# Side-chain swaps in a minibinder against endoribonuclease YbeY

The binder covered a patch of β-sheet on endoribonuclease YbeY from a Dehalococcoidia bacterium. Glycines and hydrophobic side chains formed the floor of this patch, which was bordered by an arginine, a tyrosine-bearing helix and an acidic loop. The 90-residue minibinder met this surface mainly through its second and fifth helices.

Target sequence: MPGYTVGIRFETEPGLLDADGLASLVETVLEAEEAPDGSVVGILFTDDEGIRAYNQQYRGIDAATDVLSFEMGNDEAFAGDDANELGDIVVSLESALRQAQAHSWTLQQEVAHLVVHATLHLCGHDHEESPEAEGAMRAREERYLGPLANVHS

Starting binder: SPEEDKYKFKNKKDMLIELNFLMMELRAGKFNEESMVRLRAATRAMIKLPEDEETRRIAKEKLVEARRLSATGDSKKIKKVIAELRKLLR

Backbone model:
Amino acid sequence: MPGYTVGIRFETEPGLLDADGLASLVETVLEAEEAPDGSVVGILFTDDEGIRAYNQQYRGIDAATDVLSFEMGNDEAFAGDDANELGDIVVSLESALRQAQAHSWTLQQEVAHLVVHATLHLCGHDHEESPEAEGAMRAREERYLGPLANVHS
Amino acid sequence: SPEEDKYKFKNKKDMLIELNFLMMELRAGKFNEESMVRLRAATRAMIKLPEDEETRRIAKEKLVEARRLSATGDSKKIKKVIAELRKLLR
């Protein structure tokens, strides 16, 4: 494996999540997307209140969301020699649980979908600019998630 | 210090992960006194790594610097300390 570092922490109860499995999945995505060697990704699991705080502080949006990604390359503290930093992911397990119930999925399956999506975003894939971008993103998600990638929106 | 000794790091990877989450805390406005203890603990662990003399010198400088910074008042300076420490670990 390339020298990727994926760290996971919880600010809320983890439930039945397989954190090692999620870290391995993100590493698989990073490898397949040819992320720079030595890339570091932190994944923080929190609740709706917690992710609202991150959303407000980072994007200026006072609202909960299911997942946020923070590109490290846009931070002046990391400019230049830190160009191979990807960034971090924050997930609301509260939102993920509601979405999993709506999808008739396990929490693990829903969270896997969210972290793959966020990782692809960190790797430079945008999905909201056009129907073509949405399709390309969905195709990449299908590669990593199989049948689960077809459950969206 | 005893408060720093409760944080243990197995290798460079553990230290990188810690620094990463400390940066996240800064971005979220959640960096507090315990976060500063964690930063100092990770930096002390870096000094003990079998690294070259230059890396050890820089880590010692950053530890001294971190000890003088306010967890809530110096976030820009703390950010730079973390970025420099992460660079040493890669």
């Amino acid at each position: 494996m390339p020298g990727y570092t994926v760290g996971i922490r919880f600010e809320t109860e983890p439930g039945l999540l397989d954190a090692d499995g999620l870290a391995s999945l993100v590493e698989t995505v990073l490898e397949a997307e040819e992320a720079p060697d030595g890339s570091v990704v932190g994944i923080l699991f929190t609740d709706d209140e917690g992710i609202r705080a991150y959303n407000q502080q980072y994007r200026g949006i006072d609202a909960a969301t299911d997942v946020l990604s923070f590109e490290m390359g846009n931070d002046e503290a990391f400019a230049g020699d830190d160009a191979n930093e990807l960034g971090d992911i924050v997930v609301s397990l509260e939102s993920a649980l509601r979405q999993a119930q709506a999808h008739s999925w396990t929490l693990q399956q829903e969270v896997a979908h969210l972290v793959v999506h966020a990782t692809l975003h960190l790797c430079g894939h945008d999905h909201e600019e056009s129907p073509e971008a949405e399709g390309a993103m969905r195709a990449r998600e299908e590669r990593y998630l199989g049948p689960l990638a077809n459950v969206h929106s | 210090s005893p408060e720093e000794d409760k944080y243990k790091f197995k290798n460079k990877k553990d230290m990188l992960i810690e620094l990463n989450f400390l940066m996240m805390e800064l971005r979220a406005g959640k960096f507090n006194e315990e976060s500063m203890v964690r930063l100092r603990a990770a930096t002390r662990a870096m000094i003990k790594l079998p690294e070259d003399e230059e890396t050890r010198r820089i880590a010692k400088e950053k530890l001294v610097e971190a000890r003088r910074l306010s967890a809530t008042g110096d976030s820009k300076k703390i950010k730079k300390v973390i970025a420099e420490l992460r660079k040493l670990l890669r």

All structures and all changes in binding came from computation, not from measurement. Each candidate was built from and compared with the parent, the best design up to that point. Swaps always refer to the binder.

## 1. E18Y/A28S

On binder helix 2, E18 formed a salt bridge with target R9, and A28 rested against target Y54. With E18Y/A28S, predicted affinity fell sharply. The candidate could not be placed reliably on the target, so its contacts were unknown. Losing the charge pair or putting a hydroxyl against the tyrosine ring could each have contributed.

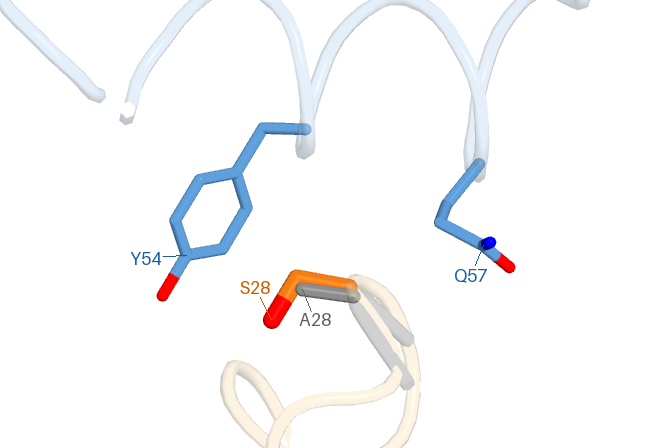
A28S laid onto the parent's pose, with the old side chain in gray, the new one in orange, and target Y54 and Q57 in blue. Dashes in these pictures mark polar contacts in a single prediction; some don't hold up in repeat predictions, and the text doesn't count them.

## 2. N20A/T43V

Binder N20 lay against target V40 and hydrogen-bonded to target D88, while T43, on helix 3, had no lasting contact. N20A/T43V ranked far higher and became the parent. A20 only grazed target V40, G42 and D88, and V43 stayed off the interface. A smaller residue may have let helix 2 settle against the sheet, though an internal benefit from valine could not be excluded.

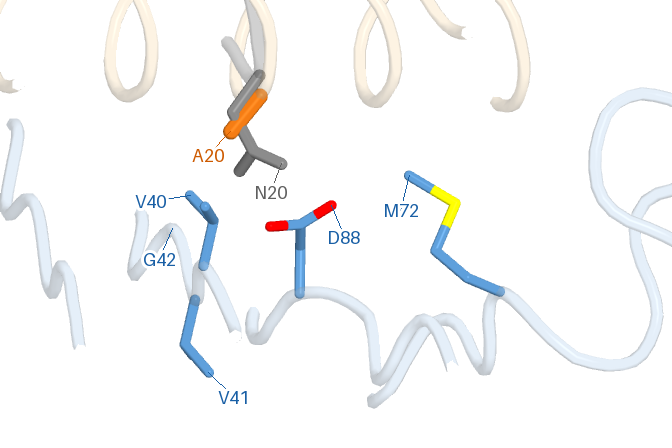
N20A beside target V40, G42 and D88.

## 3. M24N/A28D

Binder M24 sat among target G42, L44, Y54 and D88, and A28 touched the same tyrosine. M24N/A28D underperformed badly in silico. No dependable model of the complex emerged. Both swaps put polar groups where nonpolar ones had packed, and stripping water from an amide or carboxylate was probably costly there.

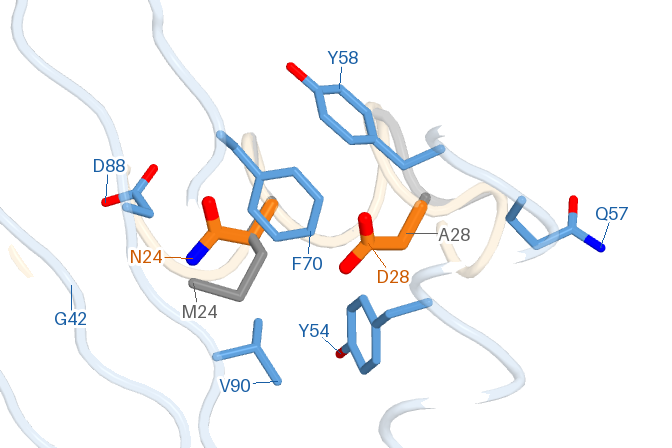
M24N/A28D laid onto the parent's pose, near target G42, Y54, F70 and D88.

## 4. E18W/A20L

E18W/A20L replaced the glutamate paired with target R9 and the alanine that skimmed target V40, G42 and D88. Predicted affinity was much lower, and the binder's placement was uncertain. Leucine may have been too large so near the sheet, and tryptophan could not supply the lost negative charge.

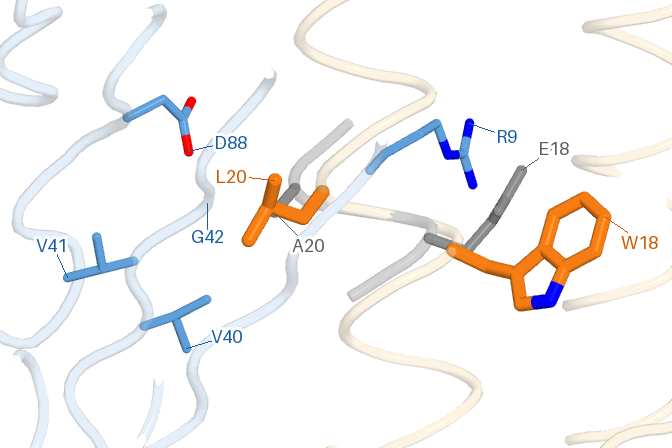
A20L and E18W with target R9, V40, G42 and D88.

## 5. E18S/K79R

Binder E18 and K79, the latter on helix 5, formed salt bridges with target R9 and D75, respectively. E18S/K79R ranked far lower than the parent. S18 made no stable contact, and R79, despite keeping the positive charge, merely brushed target A77. Binder K87 also lost its pairing with target D81. The missing salt bridges likely outweighed a new hydrogen bond from binder R86 to the backbone of target V40.

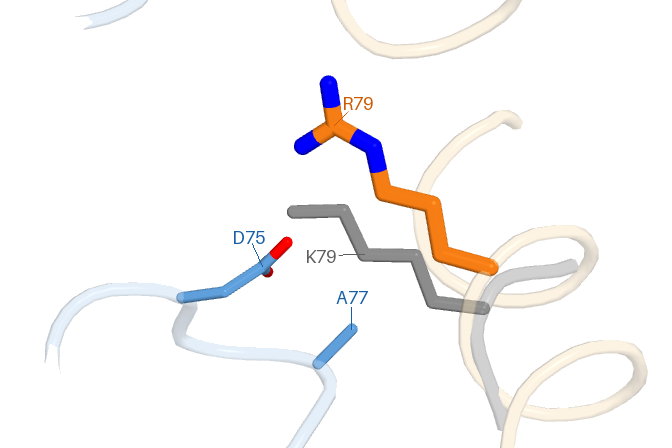
K79R near target D75 and A77.

## 6. S75Y/R86M

On helix 5, binder S75 had no regular partner, while R86 touched target F78 and paired with target E85. Predicted affinity rose with S75Y/R86M, and both swaps were carried forward. Y75 remained clear of the target, but M86 packed against target V40, F78 and E85. Binder R27 took up a salt bridge with target E85, and binder L16 reached target T5. Methionine plausibly suited the hydrophobic valine and phenylalanine, although its effect was not separated from that of Y75.

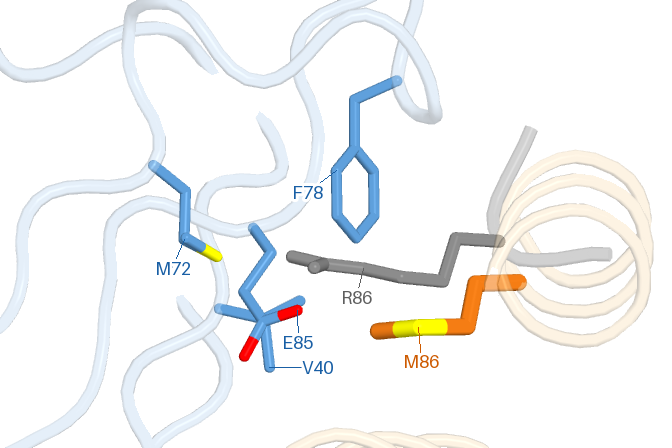
R86M among target V40, F78 and E85.

## 7. A20R/K79M

In the new parent, A20 lightly touched target V40 and E85, and K79 still paired with target D75. A20R/K79M was expected to hurt considerably. R20 nevertheless formed salt bridges with target E85 and D88 and a hydrogen bond to the backbone of target G87. M79 could not keep the lysine's charge pair, and binder R27 lost its bridge to target E85. The new arginine may have gained its contacts at its neighbors' expense.

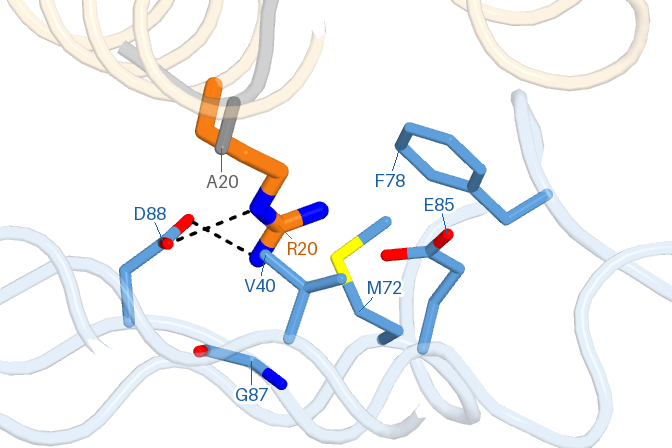
A20R with target V40, M72, E85, G87 and D88.

## 8. T55V/M86R

T55V/M86R altered a helix 4 threonine outside the interface and the methionine lying against target V40, F78 and E85. This candidate ranked lower. V55 made no steady contact. R86 regained its salt bridge with target E85 but left target V40, and binder R27 lost its own bridge to that glutamate. This reversal of candidate 6 strengthened the case for methionine, although a second swap was again present.

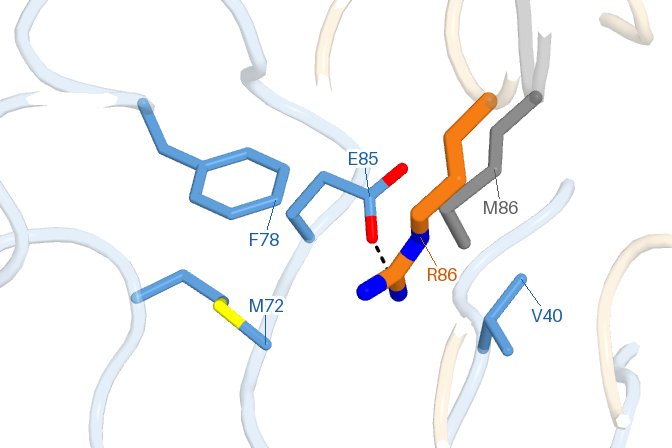
M86R beside target V40, F78 and E85.

## 9. K30P/K80L

Binder K30, in the loop after helix 2, paired with target E11 and leaned on target Y54; binder K80 scarcely reached target A77. Predicted affinity fell steeply with K30P/K80L. L80 packed against target A77, but P30 kept neither of the lysine's contacts, and binder M24 came away from target G42 and Y54. Proline's restricted backbone may have distorted the loop and shifted the adjoining helix.

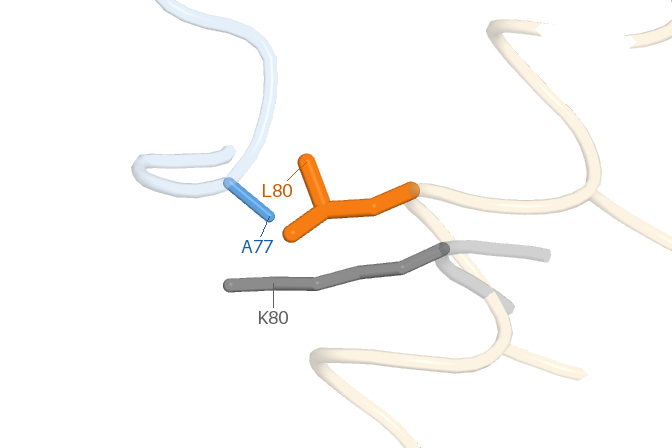
K80L next to target A77.

## 10. R27H/A83G

Binder R27 lay along target F70 and M72 and formed salt bridges with target E85 and D88, while binder A83 touched target A77 and F78. R27H/A83G ranked far below the parent. H27 kept target M72 and hydrogen-bonded to target D75 but made no salt bridge, and G83 only skimmed target F78 and D82. Short, mostly neutral histidine probably matched this acidic site poorly, and glycine may also have loosened helix 5.

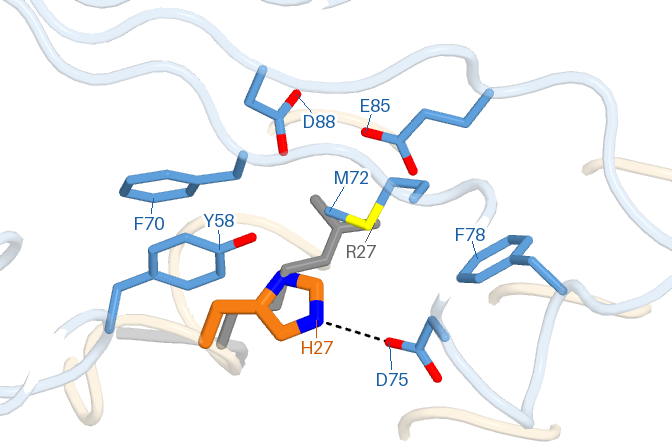
R27H among target F70, M72, D75, E85 and D88.

## 11. E18W/M24F

E18W/M24F put aromatic rings in place of the partner of target R9 and the methionine contacting target G42, L44, Y54 and D88. It underperformed by a wide margin in silico. W18 found no stable partner. F24 left target G42 and reached target F70 and V90, while binder F21 lost target L44 and binder R27 lost target F70 and E85. The rigid ring at 24 may have displaced its neighbors, compounding the loss of the salt bridge at 18.

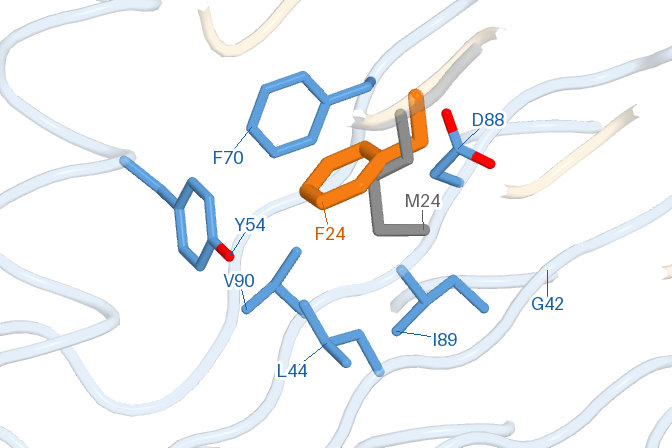
M24F with target L44, Y54, F70, D88 and V90.

## 12. R27H/K87F

Binder R27 bridged to target E85 and D88, and binder K87 rested on target D82. For R27H/K87F, predicted affinity was far lower. F87 preserved the contact with target D82, whereas H27 touched target Y58 and M72 and hydrogen-bonded to target D75. Loss of the arginine's salt bridges, shared with candidate 10, seemed the likelier cause.

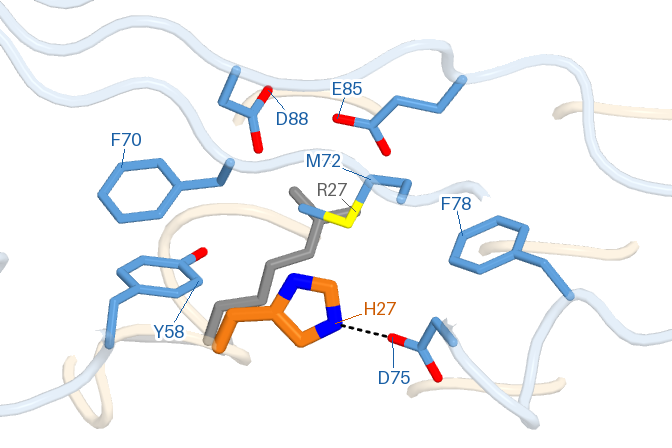
R27H near target Y58, M72, D75, E85 and D88.

## 13. M23Y/R27H

Binder M23 packed against target F78 and E85, one helical turn from R27 and its acidic partners. M23Y/R27H ranked much lower. Y23 contacted target M72, D75 and F78, H27 lay against target Y58 and F70, and both hydrogen-bonded to target D75. These bonds apparently could not replace the charge pairs. Histidine at 27 had now fared poorly with different accompanying swaps, which implicated it without isolating it.

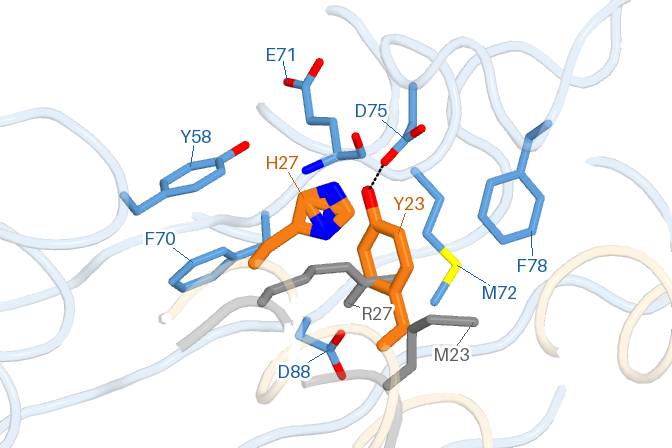
R27H and M23Y with target Y58, F70, M72, D75 and F78.

## 14. G29D/I78L

Binder G29, in the loop after helix 2, grazed target Q57, and I78, on helix 5, had no persistent target contact. G29D/I78L outperformed the parent in silico and replaced it. D29 still only brushed target Q57, L78 stayed off the interface, and binder K30 lost its salt bridge to target E11. The contacts did not explain the gain, which may have arisen within the binder's own fold.

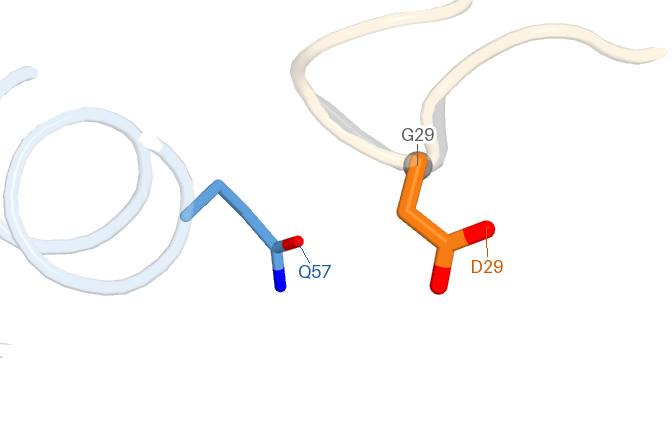
G29D beside target Q57.

## 15. F21L/R27T

Binder F21 spread over target G7, I8, R9, G42, I43 and L44. Binder R27 now touched target F70 and formed salt bridges with target D75, E85 and D88. F21L/R27T brought a large fall in predicted affinity. L21 reached only target R9, G42 and D88, and T27 hardly met target M72 and D75. A flat ring probably covered the glycine-lined sheet better than branched leucine could, though the charge pairs lost at 27 might also account for the result. A new salt bridge from binder D14 to target R9 evidently did not compensate.

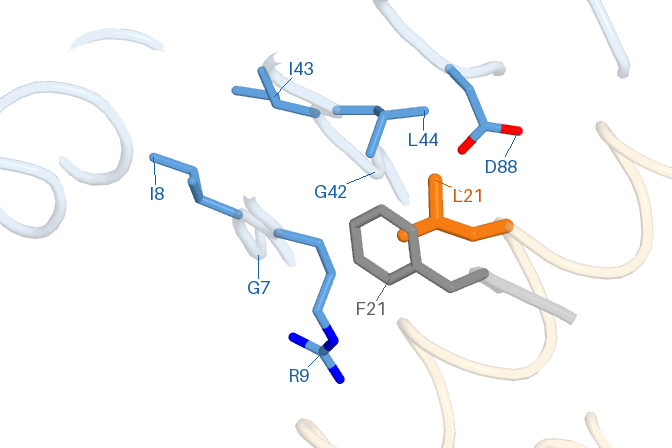
F21L over target G7, R9, G42, L44 and D88.

## 16. M24L/R27L

M24L/R27L replaced the methionine seated on target G42, L44, Y54 and D88 and the arginine between target F70 and the acidic cluster. The pair was expected to hurt. L24 left target G42 but added target F70 and V90, and L27 stayed against target F70 and D75 without salt bridges. Retained hydrophobic packing may explain why the setback was milder than for candidates with histidine or threonine at 27.

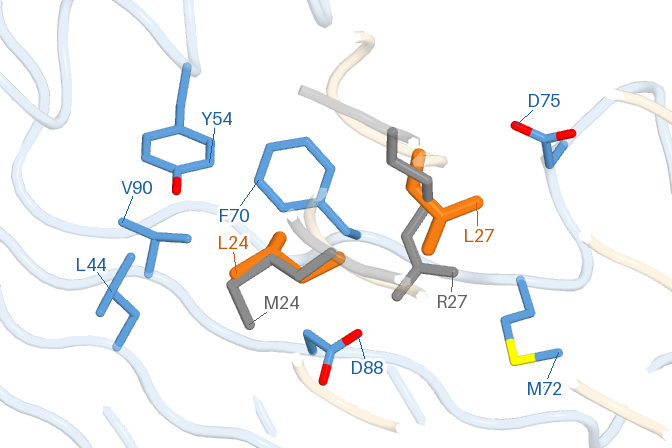
M24L/R27L among target L44, Y54, F70, D75, D88 and V90.

## 17. A28E/R90P

Binder A28 abutted target Y54, and the terminal R90 lay against target N84. With A28E/R90P, the design ranked far lower. E28 packed against target Y54 and Y58 and hydrogen-bonded to the latter, while P90 had no lasting contact. Binder F21 and M24 lost their hold on target L44 and Y54, respectively. The larger, charged residue at 28 may have disturbed this central packing, outweighing new salt bridges from binder K13 and K30.

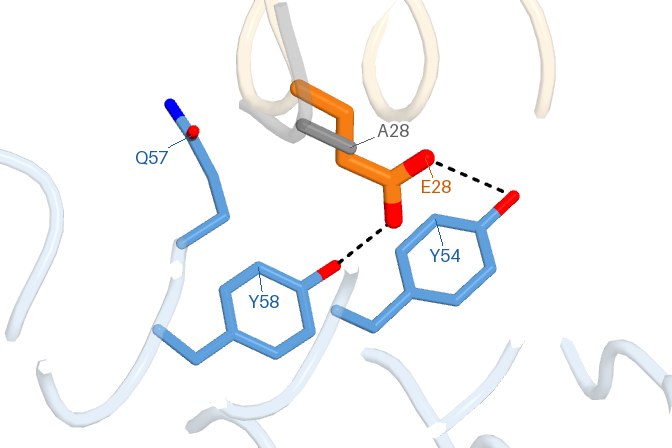
A28E next to target Y54, Q57 and Y58.

## 18. R27K/D52S

R27K/D52S exchanged the arginine bridging target D75, E85 and D88, along with a loop aspartate outside the interface. Predicted affinity was lower. K27 lay against target Y58 and F70 but formed no salt bridge, and S52 did not engage the target. Binder K30 paired again with target E11. Positive charge alone seemed insufficient at 27, perhaps because arginine's broad guanidinium group can engage several carboxylates at once.

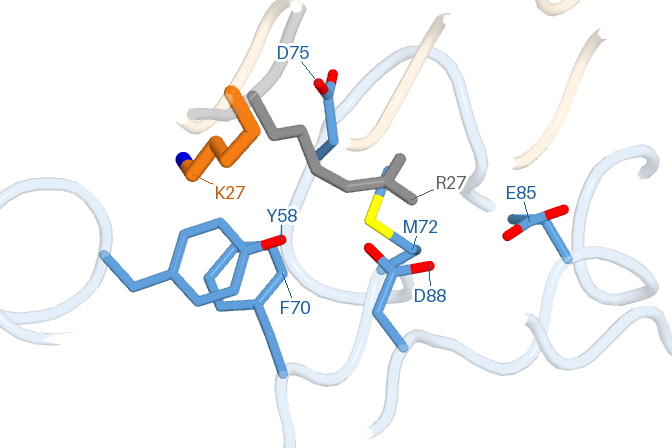
R27K with target Y58, F70, D75, E85 and D88.

## The final design and what the target favored

Candidate 14 was the best design overall. It carried N20A/G29D/T43V/S75Y/I78L/R86M, ranked far higher than the starting binder, and had a confidently predicted interface.

Final binder: SPEEDKYKFKNKKDMLIELAFLMMELRADKFNEESMVRLRAAVRAMIKLPEDEETRRIAKEKLVEARRLSATGDYKKLKKVIAELMKLLR

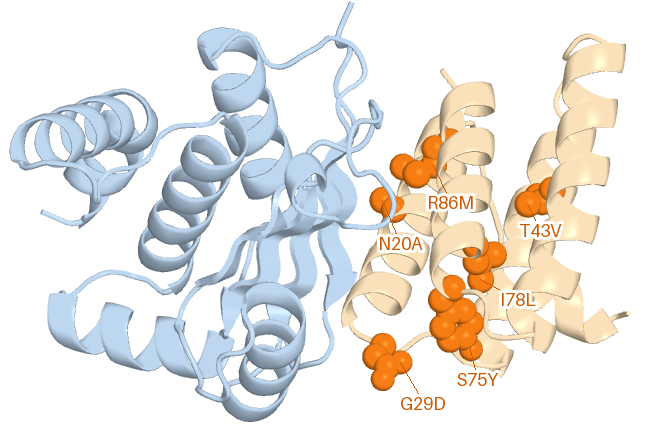
The final complex, with the target in pale blue, the binder in pale orange, and side chains that differ from the start as orange spheres.

Helix 2 carried the modelled interface. Because swaps came in pairs, preferences at single positions remained inferences. The predictions favored a flat aromatic ring at binder position 21, over target G7 and G42, and a flexible, nonpolar methionine at 24, against target L44 and Y54. Small alanines suited positions 20 and 28. Around this center they favored glutamate at 18, facing target R9, and arginine at 27, facing target D75, E85 and D88; every candidate that replaced either ranked lower.

On helix 5, the predictions favored lysine at 79 beside target D75, alanine at 83 against target F78, and methionine at 86 near target V40. They disfavored designs with bulk at 20, a polar or aromatic residue at 24, polar or acidic residues at 28, proline at 30 or 90, or glycine at 83. Added contacts were not expected to help when they came at the cost of the central packing or the salt bridges flanking it.